Interviewer: The target is a LysR substrate-binding domain-containing protein from Enterocloster, and the starting design is a 63-residue minibinder.

Target: MARFSLPGLLQYYQESHPGISFEITTSLSSQLCKRVERRELDLAFAFGDIPFKGVKYRFASEQAYLASVKPLDMSRLSSYPYITYFKDKYTQQLIENWWAEYYLTPFPRGLVVQHGDICREMILKGLGYSFFFVRGYMADHPQYVYPLHYKDGTPLLRNTWLLCPDEPENLRPEVQSFIRAALDYSRSQSSHT

Starting binder: MSRPKPRKPNEIRIIVDPEILAGAIRRGDRYRYVWRNDRGNILRFPGIRIAPDELRYDVEFER

In silico complex, binder last:
């Protein structure tokens, strides 16, 4: 099963559509919707079901995991060093909701670093544990990955949404074509098995 | 807002949560991004340039 990779999708699309170029801007999921609604950008990829005056497609779904090089007693998770990085508030809320289902103690403050890549390196040095949704952070060390579930057994998932300011048929042809390719890519990455 | 750069023909403008681009560097991806966040730290993704929070960059694949 291939992993989601937006750079890979962009490269693949551009190879089959050599006249196409991309301009990429970054903004936290909670902050980017207005720019798409105002047609400042052609489309967005964001997390969370945020109010949006356009069309949303569920593009991908990723399960949260705990990462640690040391075996942890999950009943005492708050007693271990916690390391984290800056995240959108929706993503942080998913983790805190999961925590509140299992623990009466407040969610740990932890050591906060700038980026998830830094956080991963500190985890690999044995300095603590963290939570990630992005499989790529720990894909080379699956033995340190512990997928998270709610108490009812359902996985803790973060959905990625493709946000469009209008139905694709009402958008510029190259944008419509890209949206269709992105959704086909999404379906091909999902195991139907 | 300053006057935006003129749109190139067949340009698709995408805005994304930064974490959607996360992980590309760790897999030895032949495409890397270089951008500066609002704290001045540079993350390097070769071949693709990603704007700081409020700036846009053209994205070209190199290699």
């Amino acid at each position: 099963m291939a992993r989601f990779s937006l750079p890979g999708l962009l490269q693949y699309y551009q190879e089959s559509h050599p006249g196409i170029s991309f301009e990429i801007t970054t903004s936290l999921s909670s902050q980017l919707c207005k720019r798409v609604e105002r047609r400042e950008l052609d489309l967005a990829f964001a997390f969370g079901d945020i109010p949006f005056k356009g069309v949303k497609y569920r593009f991908a779904s990723e399960q949260a995991y705990l990462a640690s090089v040391k075996p942890l007693d999950m009943s005492r998770l708050s007693s271990y060093p916690y390391i984290t990085y800056f995240k959108d508030k929706y993503t942080q809320q998913l983790i805190e909701n999961w925590w509140a289902e299992y623990y009466l103690t407040p969610f740990p403050r932890g050591l906060v670093v700038q980026h998830g890549d830094i956080c991963r390196e500190m985890i690999l040095k044995g300095l603590g544990y963290s939570f990630f949704f992005v499989r790529g952070y720990m894909a080379d060390h699956p033995q340190y990955v512990y997928p998270l579930h709610y108490k009812d057994g359902t996985p803790l998932l973060r959905n990625t949404w493709l946000l469009c300011p209008d139905e694709p048929e009402n958008l510029r042809p190259e944008v419509q074509s890209f949206i269709r390719a992105a959704l086909d890519y999404s379906r091909s990455q999902s195991s139907h098995t | 807002m300053s006057r935006p750069k003129p749109r190139k023909p067949n340009e698709i403008r995408i805005i994304v949560d930064p974490e959607i681009l996360a992980g590309a560097i760790r897999r030895g991806d032949r495409y890397r991004y270089v951008w500066r966040n609002d704290r001045g730290n540079i993350l390097r993704f070769p071949g693709i340039r990603i704007a700081p929070d409020e700036l846009r960059y053209d994205v070209e694949f190199e290699r």

How does the binder sit?

Designer: Its first strand, around positions 11 to 16, pairs backbone to backbone with two target strands, along S21 to S27 and D42 to F45. The following loop reaches target L6, F47 and Y137. These structures and all the binding effects, however plausible, are computed and not measured.

Interviewer: What comes of N to R at position 10 with R to V at position 13?

Designer: Binder N10 lies against target I20, and binder R13 forms a salt bridge with target E23. Predicted affinity falls. The variant cannot be placed reliably, so the loss of that bridge is only a possible cause.

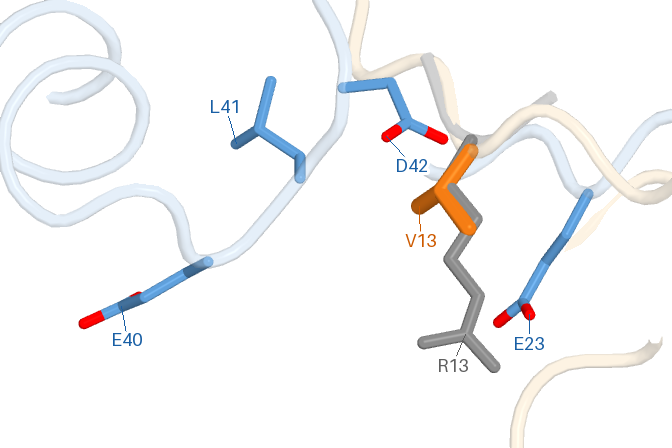
R to V at position 13, with the old side chain gray, the new one orange, and target E23, E40, L41 and D42 blue. Each close-up shows one of several predicted models, with close polar atoms joined by dashes; only those that persist from model to model count as bonds in the text.

Interviewer: And A to F at position 22 with L to V at position 55?

Designer: Binder A22 rests on target Y137, while L55 has no lasting contact. Computed binding goes up sharply, and this becomes the template, the design that further edits build on. The binder shifts: its V55 backbone hydrogen-bonds to target T26, its V16 and L21 also meet T26, and its W35 reaches target P7. The new phenylalanine only grazes the target, so better overall seating may be the reason, though neither edit can be credited alone.

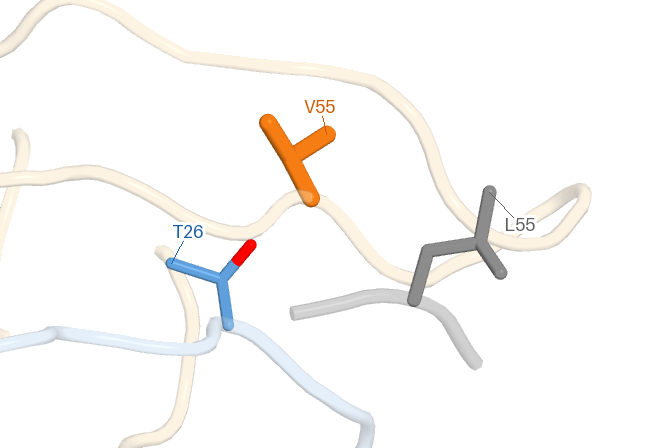
L to V at position 55 beside target T26, with the old binder overlaid on the new pose.

Interviewer: What about W to N at position 35 with V to T at position 55?

Designer: Binder W35 covers target P7, G8 and Q11, and V55 bonds to target T26. This is expected to be a much weaker binder. The pose moves, N35 holds nothing steadily and T55 only brushes T26, so either loss could matter.

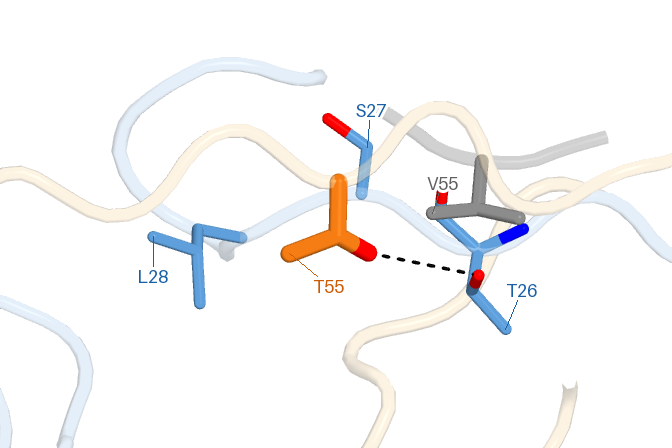
V to T at position 55 near target T26, S27 and L28, with the old binder overlaid on the new pose.

Interviewer: D to F at position 17 with V to Y at position 59?

Designer: Binder D17 hydrogen-bonds to target S29 and sits near target D88; V59 touches target L10, F22 and I24. Predicted affinity falls steeply. Both rings add contacts, but the binder loses others with target L6, P7 and Q11, suggesting that the bulk disturbs neighboring packing.

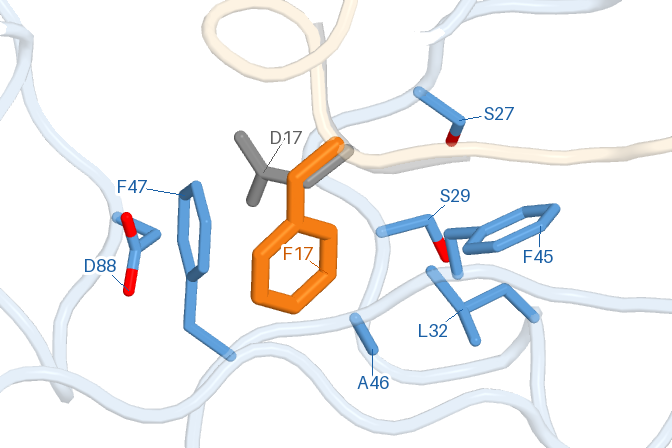
D to F at position 17, among target S29, L32, F47 and D88.

Interviewer: How does R to L at position 13 with I to F at position 20 fare?

Designer: Binder R13 pairs with target E23, and I20 nestles among target L6, F45 and F47. Computed binding goes down a long way. The salt bridge disappears, F20 reaches target S5 and F59, and in the shifted pose binder I15 loses several contacts. The first strand may be less well seated.

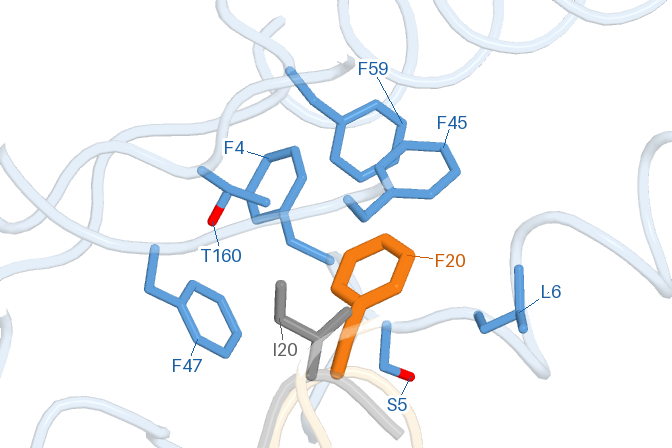
I to F at position 20, among target S5, L6, F45, F47 and F59.

Interviewer: R to A at position 7 with N to G at position 41?

Designer: Binder R7 makes a salt bridge with target D42, and N41 touches target Q11. The variant is expected to be a far weaker binder. Both interactions vanish, and as the pose shifts, binder R13 swaps target E23 for D42. Glycine may also loosen its own strand.

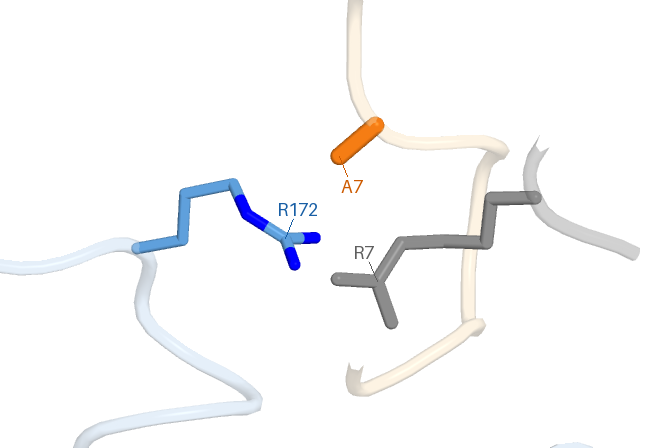
R to A at position 7 near target R172, with the old binder overlaid on the new pose.

Interviewer: What happens with I to A at position 14 and E to Y at position 54?

Designer: Binder I14 sits among target F22, I24, L43, F45 and F178, while E54 forms a salt bridge with target R35. Predicted affinity falls greatly. No dependable pose emerges, but alanine would presumably leave a hydrophobic gap, and tyrosine lacks the complementary charge.

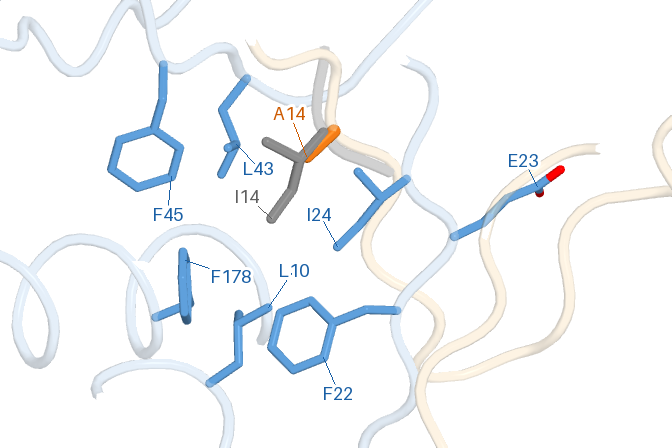
I to A at position 14, surrounded by target F22, I24, L43, F45 and F178.

Interviewer: And I to F at position 20 with Y to W at position 57?

Designer: Binder I20 occupies the patch around target L6 and F47; Y57 touches target I24 and T26 and makes a backbone bond with I24. Computed binding goes down heavily. F20 gains contacts, but the pose changes and W57 has no stable partner, perhaps because the larger rings disrupt strand pairing.

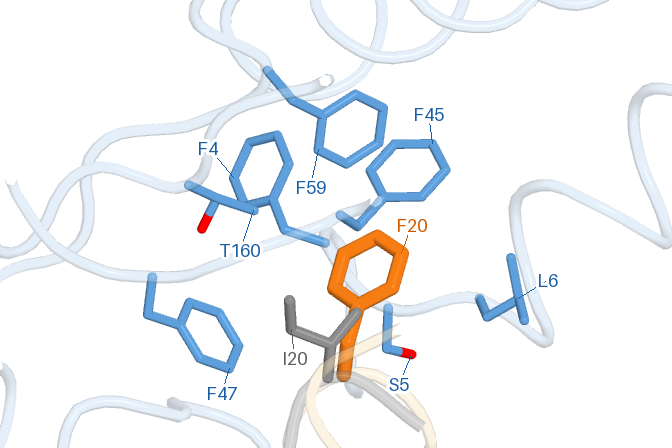
I to F at position 20, with target F4, L6, F47 and T160.

Interviewer: What about D to P at position 17 alone?

Designer: Binder D17 bonds to target S29 and the backbone of target F45, but lies near the negative target D88. Predicted affinity rises greatly, making this the template. P17 keeps the contact with target F47 and gives up both hydrogen bonds. Relief of charge repulsion and a stiffer loop probably outweigh them. Phenylalanine also removes the charge, so proline's compact shape may matter, although that earlier variant carries a second edit.

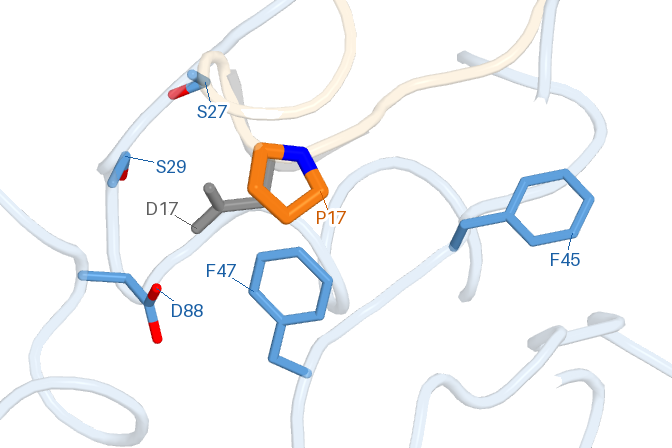
D to P at position 17, near target S29, F45, F47 and D88.

Interviewer: Now I to F at position 20 with V to N at position 55?

Designer: Here binder I20 touches target F4, L6 and F47, and V55 still bonds to target T26. This is expected to be a much weaker binder. F20 adds target F45 and T160, while N55 loses the backbone bond, a plausible cause. Phenylalanine at 20 has come only with other edits, so its own effect is unclear.

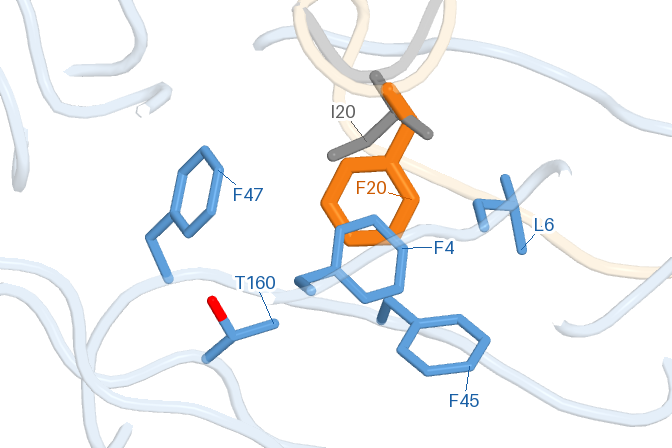
I to F at position 20, against target F4, L6, F45, F47 and T160.

Interviewer: L to V at position 43?

Designer: Binder L43 lies on target P7 and Q11. Computed binding is about unchanged, and the template keeps leucine. Valine only skims those residues, but binder F61 now meets Q11, which may compensate.

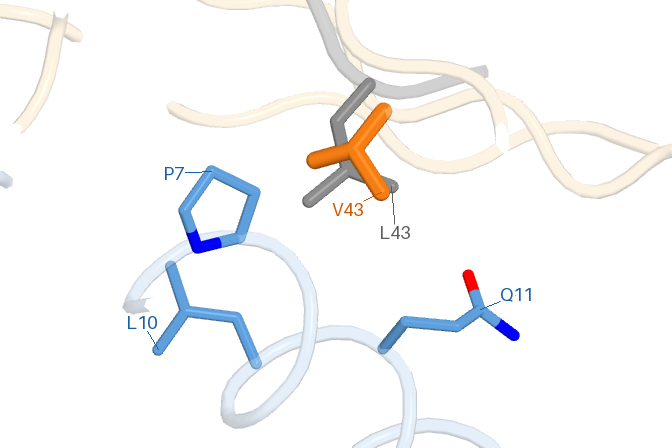
L to V at position 43, beside target P7, L10 and Q11.

Interviewer: And F to I at position 45?

Designer: Binder F45 rests against target P7 and L10. Predicted affinity falls sharply. Isoleucine makes no persistent contact, and binder N41 and L43 lose target Q11, despite some gains nearby. The ring's reach seems necessary to hold this helix.

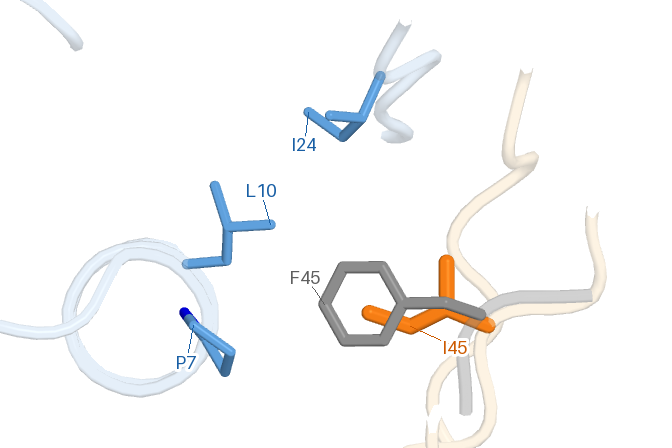
F to I at position 45, near target P7, L10 and I24.

Interviewer: What of I to S at position 20 with F to Y at position 45?

Designer: Binder I20 contacts target F4, L6 and F47; binder F45 contacts target P7 and L10. Computed binding goes down substantially. Serine no longer reaches F47, and tyrosine hardly meets the helix. Hydroxyl groups probably suit these greasy surfaces poorly, though the two effects cannot be separated.

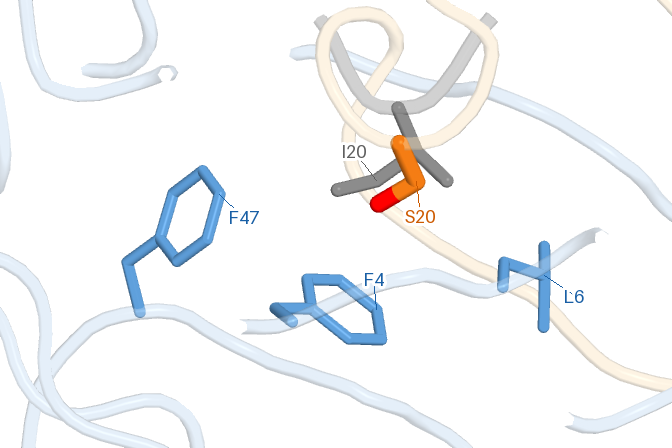
I to S at position 20, with target F4, L6 and F47.

Interviewer: E to M at position 11 with R to K at position 56?

Designer: Binder E11 sits near the like-charged target E23, which binder R56 touches. The result is expected to be a far weaker binder. M11 lies along target S21 to E23, and K56 retains its contact, so the local changes don't explain it. The loss of binder R7's salt bridge to target D42 may contribute.

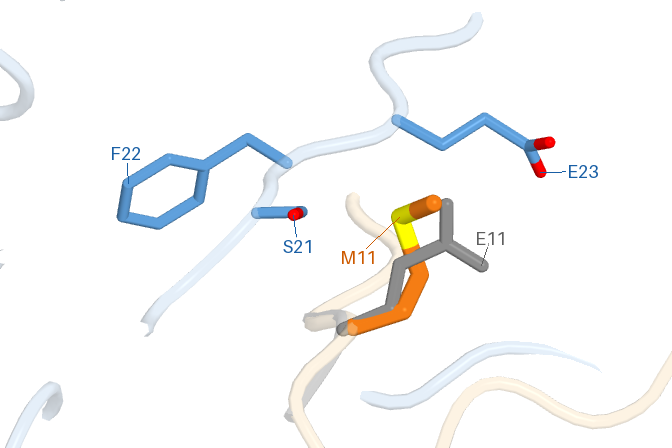
E to M at position 11, alongside target S21, F22 and E23.

Interviewer: How about R to M at position 3?

Designer: Binder R3 has no regular partner on the target. Predicted affinity stays about level, and the edit is not kept. Methionine finds no partner either, so the position probably lies outside the interface.

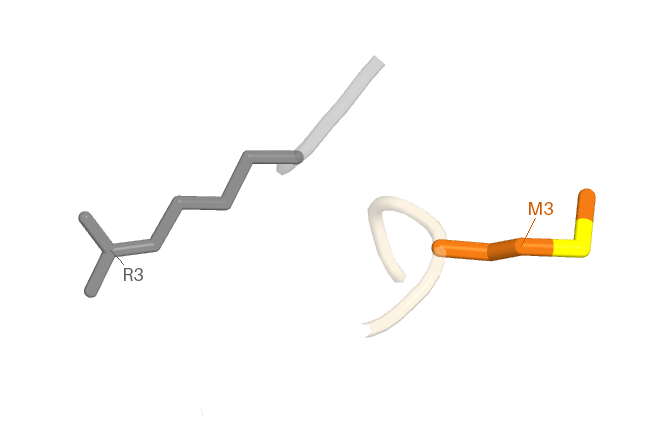
R to M at position 3, with the old binder overlaid on the new pose and no target residue near enough to draw.

Interviewer: D to L at position 53 with R to N at position 56?

Designer: Binder D53 lightly brushes target T26 to S29, and R56 touches target E23. Computed binding goes down steeply. In a shifted pose, L53 settles on T26, but N56 leaves E23 and binder K5 loses its salt bridge there. Less positive charge around E23 may be the cost.

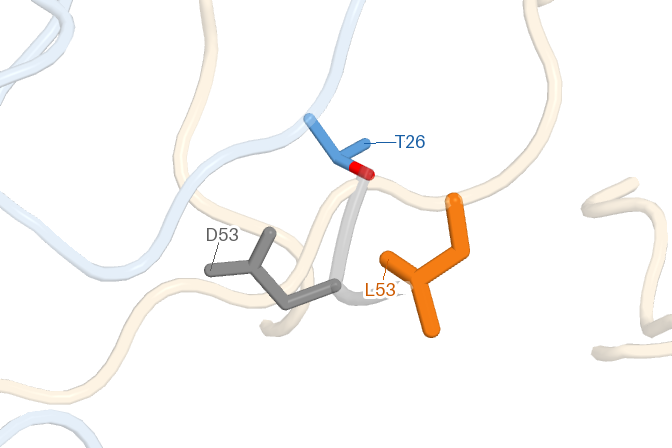
D to L at position 53 beside target T26, with the old binder overlaid on the new pose.

Interviewer: And I to Y at position 12 with E to N at position 54?

Designer: Binder I12 fits among target I20, F22, E174, V175 and F178, and E54 pairs with target R35. Predicted affinity falls a long way. Without a trustworthy pose, crowding by tyrosine and loss of the salt bridge remain guesses.

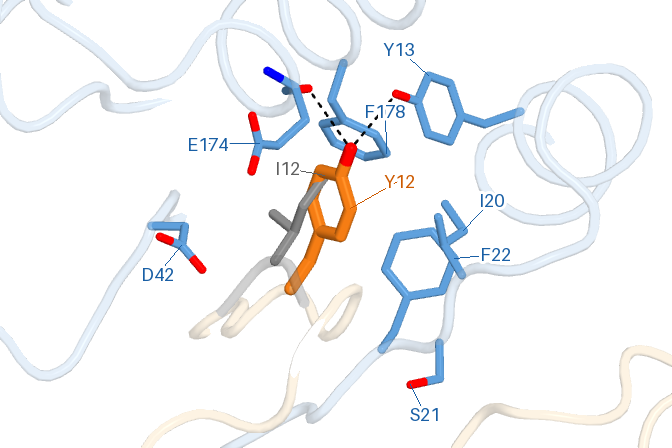
I to Y at position 12, among target I20, F22, E174 and F178.

Interviewer: Which design ranks highest overall?

Designer: The one with A to F at position 22, L to V at position 55 and D to P at position 17. It is expected to be a much stronger binder than the start, and its interface is predicted with confidence.

Final binder: MSRPKPRKPNEIRIIVPPEILFGAIRRGDRYRYVWRNDRGNILRFPGIRIAPDEVRYDVEFER

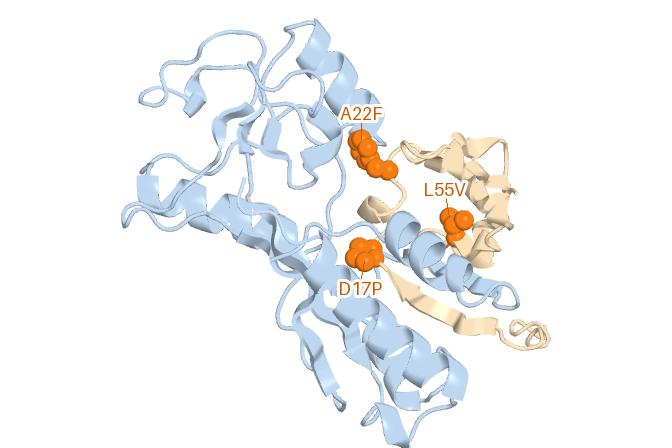
The whole final complex, with the target pale blue, the binder pale orange and the side chains that differ from the start as orange spheres.

Interviewer: So what does this target want from a binder?

Designer: The predictions favor backbone pairing with its strands, through binder positions 10 to 16 and 55 to 59, supported by branched hydrophobic side chains at 12, 14 and 15. In the binder's loop they favor proline over aspartate at 17, near target D88, and keeping isoleucine at 20. Phenylalanine at 22 and valine at 55 are favored as a pair.

Against the target helix carrying P7, L10 and Q11, they favor phenylalanine at binder position 45 and probably tryptophan at 35, while 43 accepts leucine or valine. Binder K5, R7, R13 and R56 supply positive charge near target E23 and D42, and binder E54 complements target R35.

The predictions argue against losing the ring at 45. Less certainly, since the evidence comes from paired edits, they argue against resizing the hydrophobic residues at 12, 14 and 20, removing salt bridges, or adding bulk that gains local contacts at the expense of strand pairing.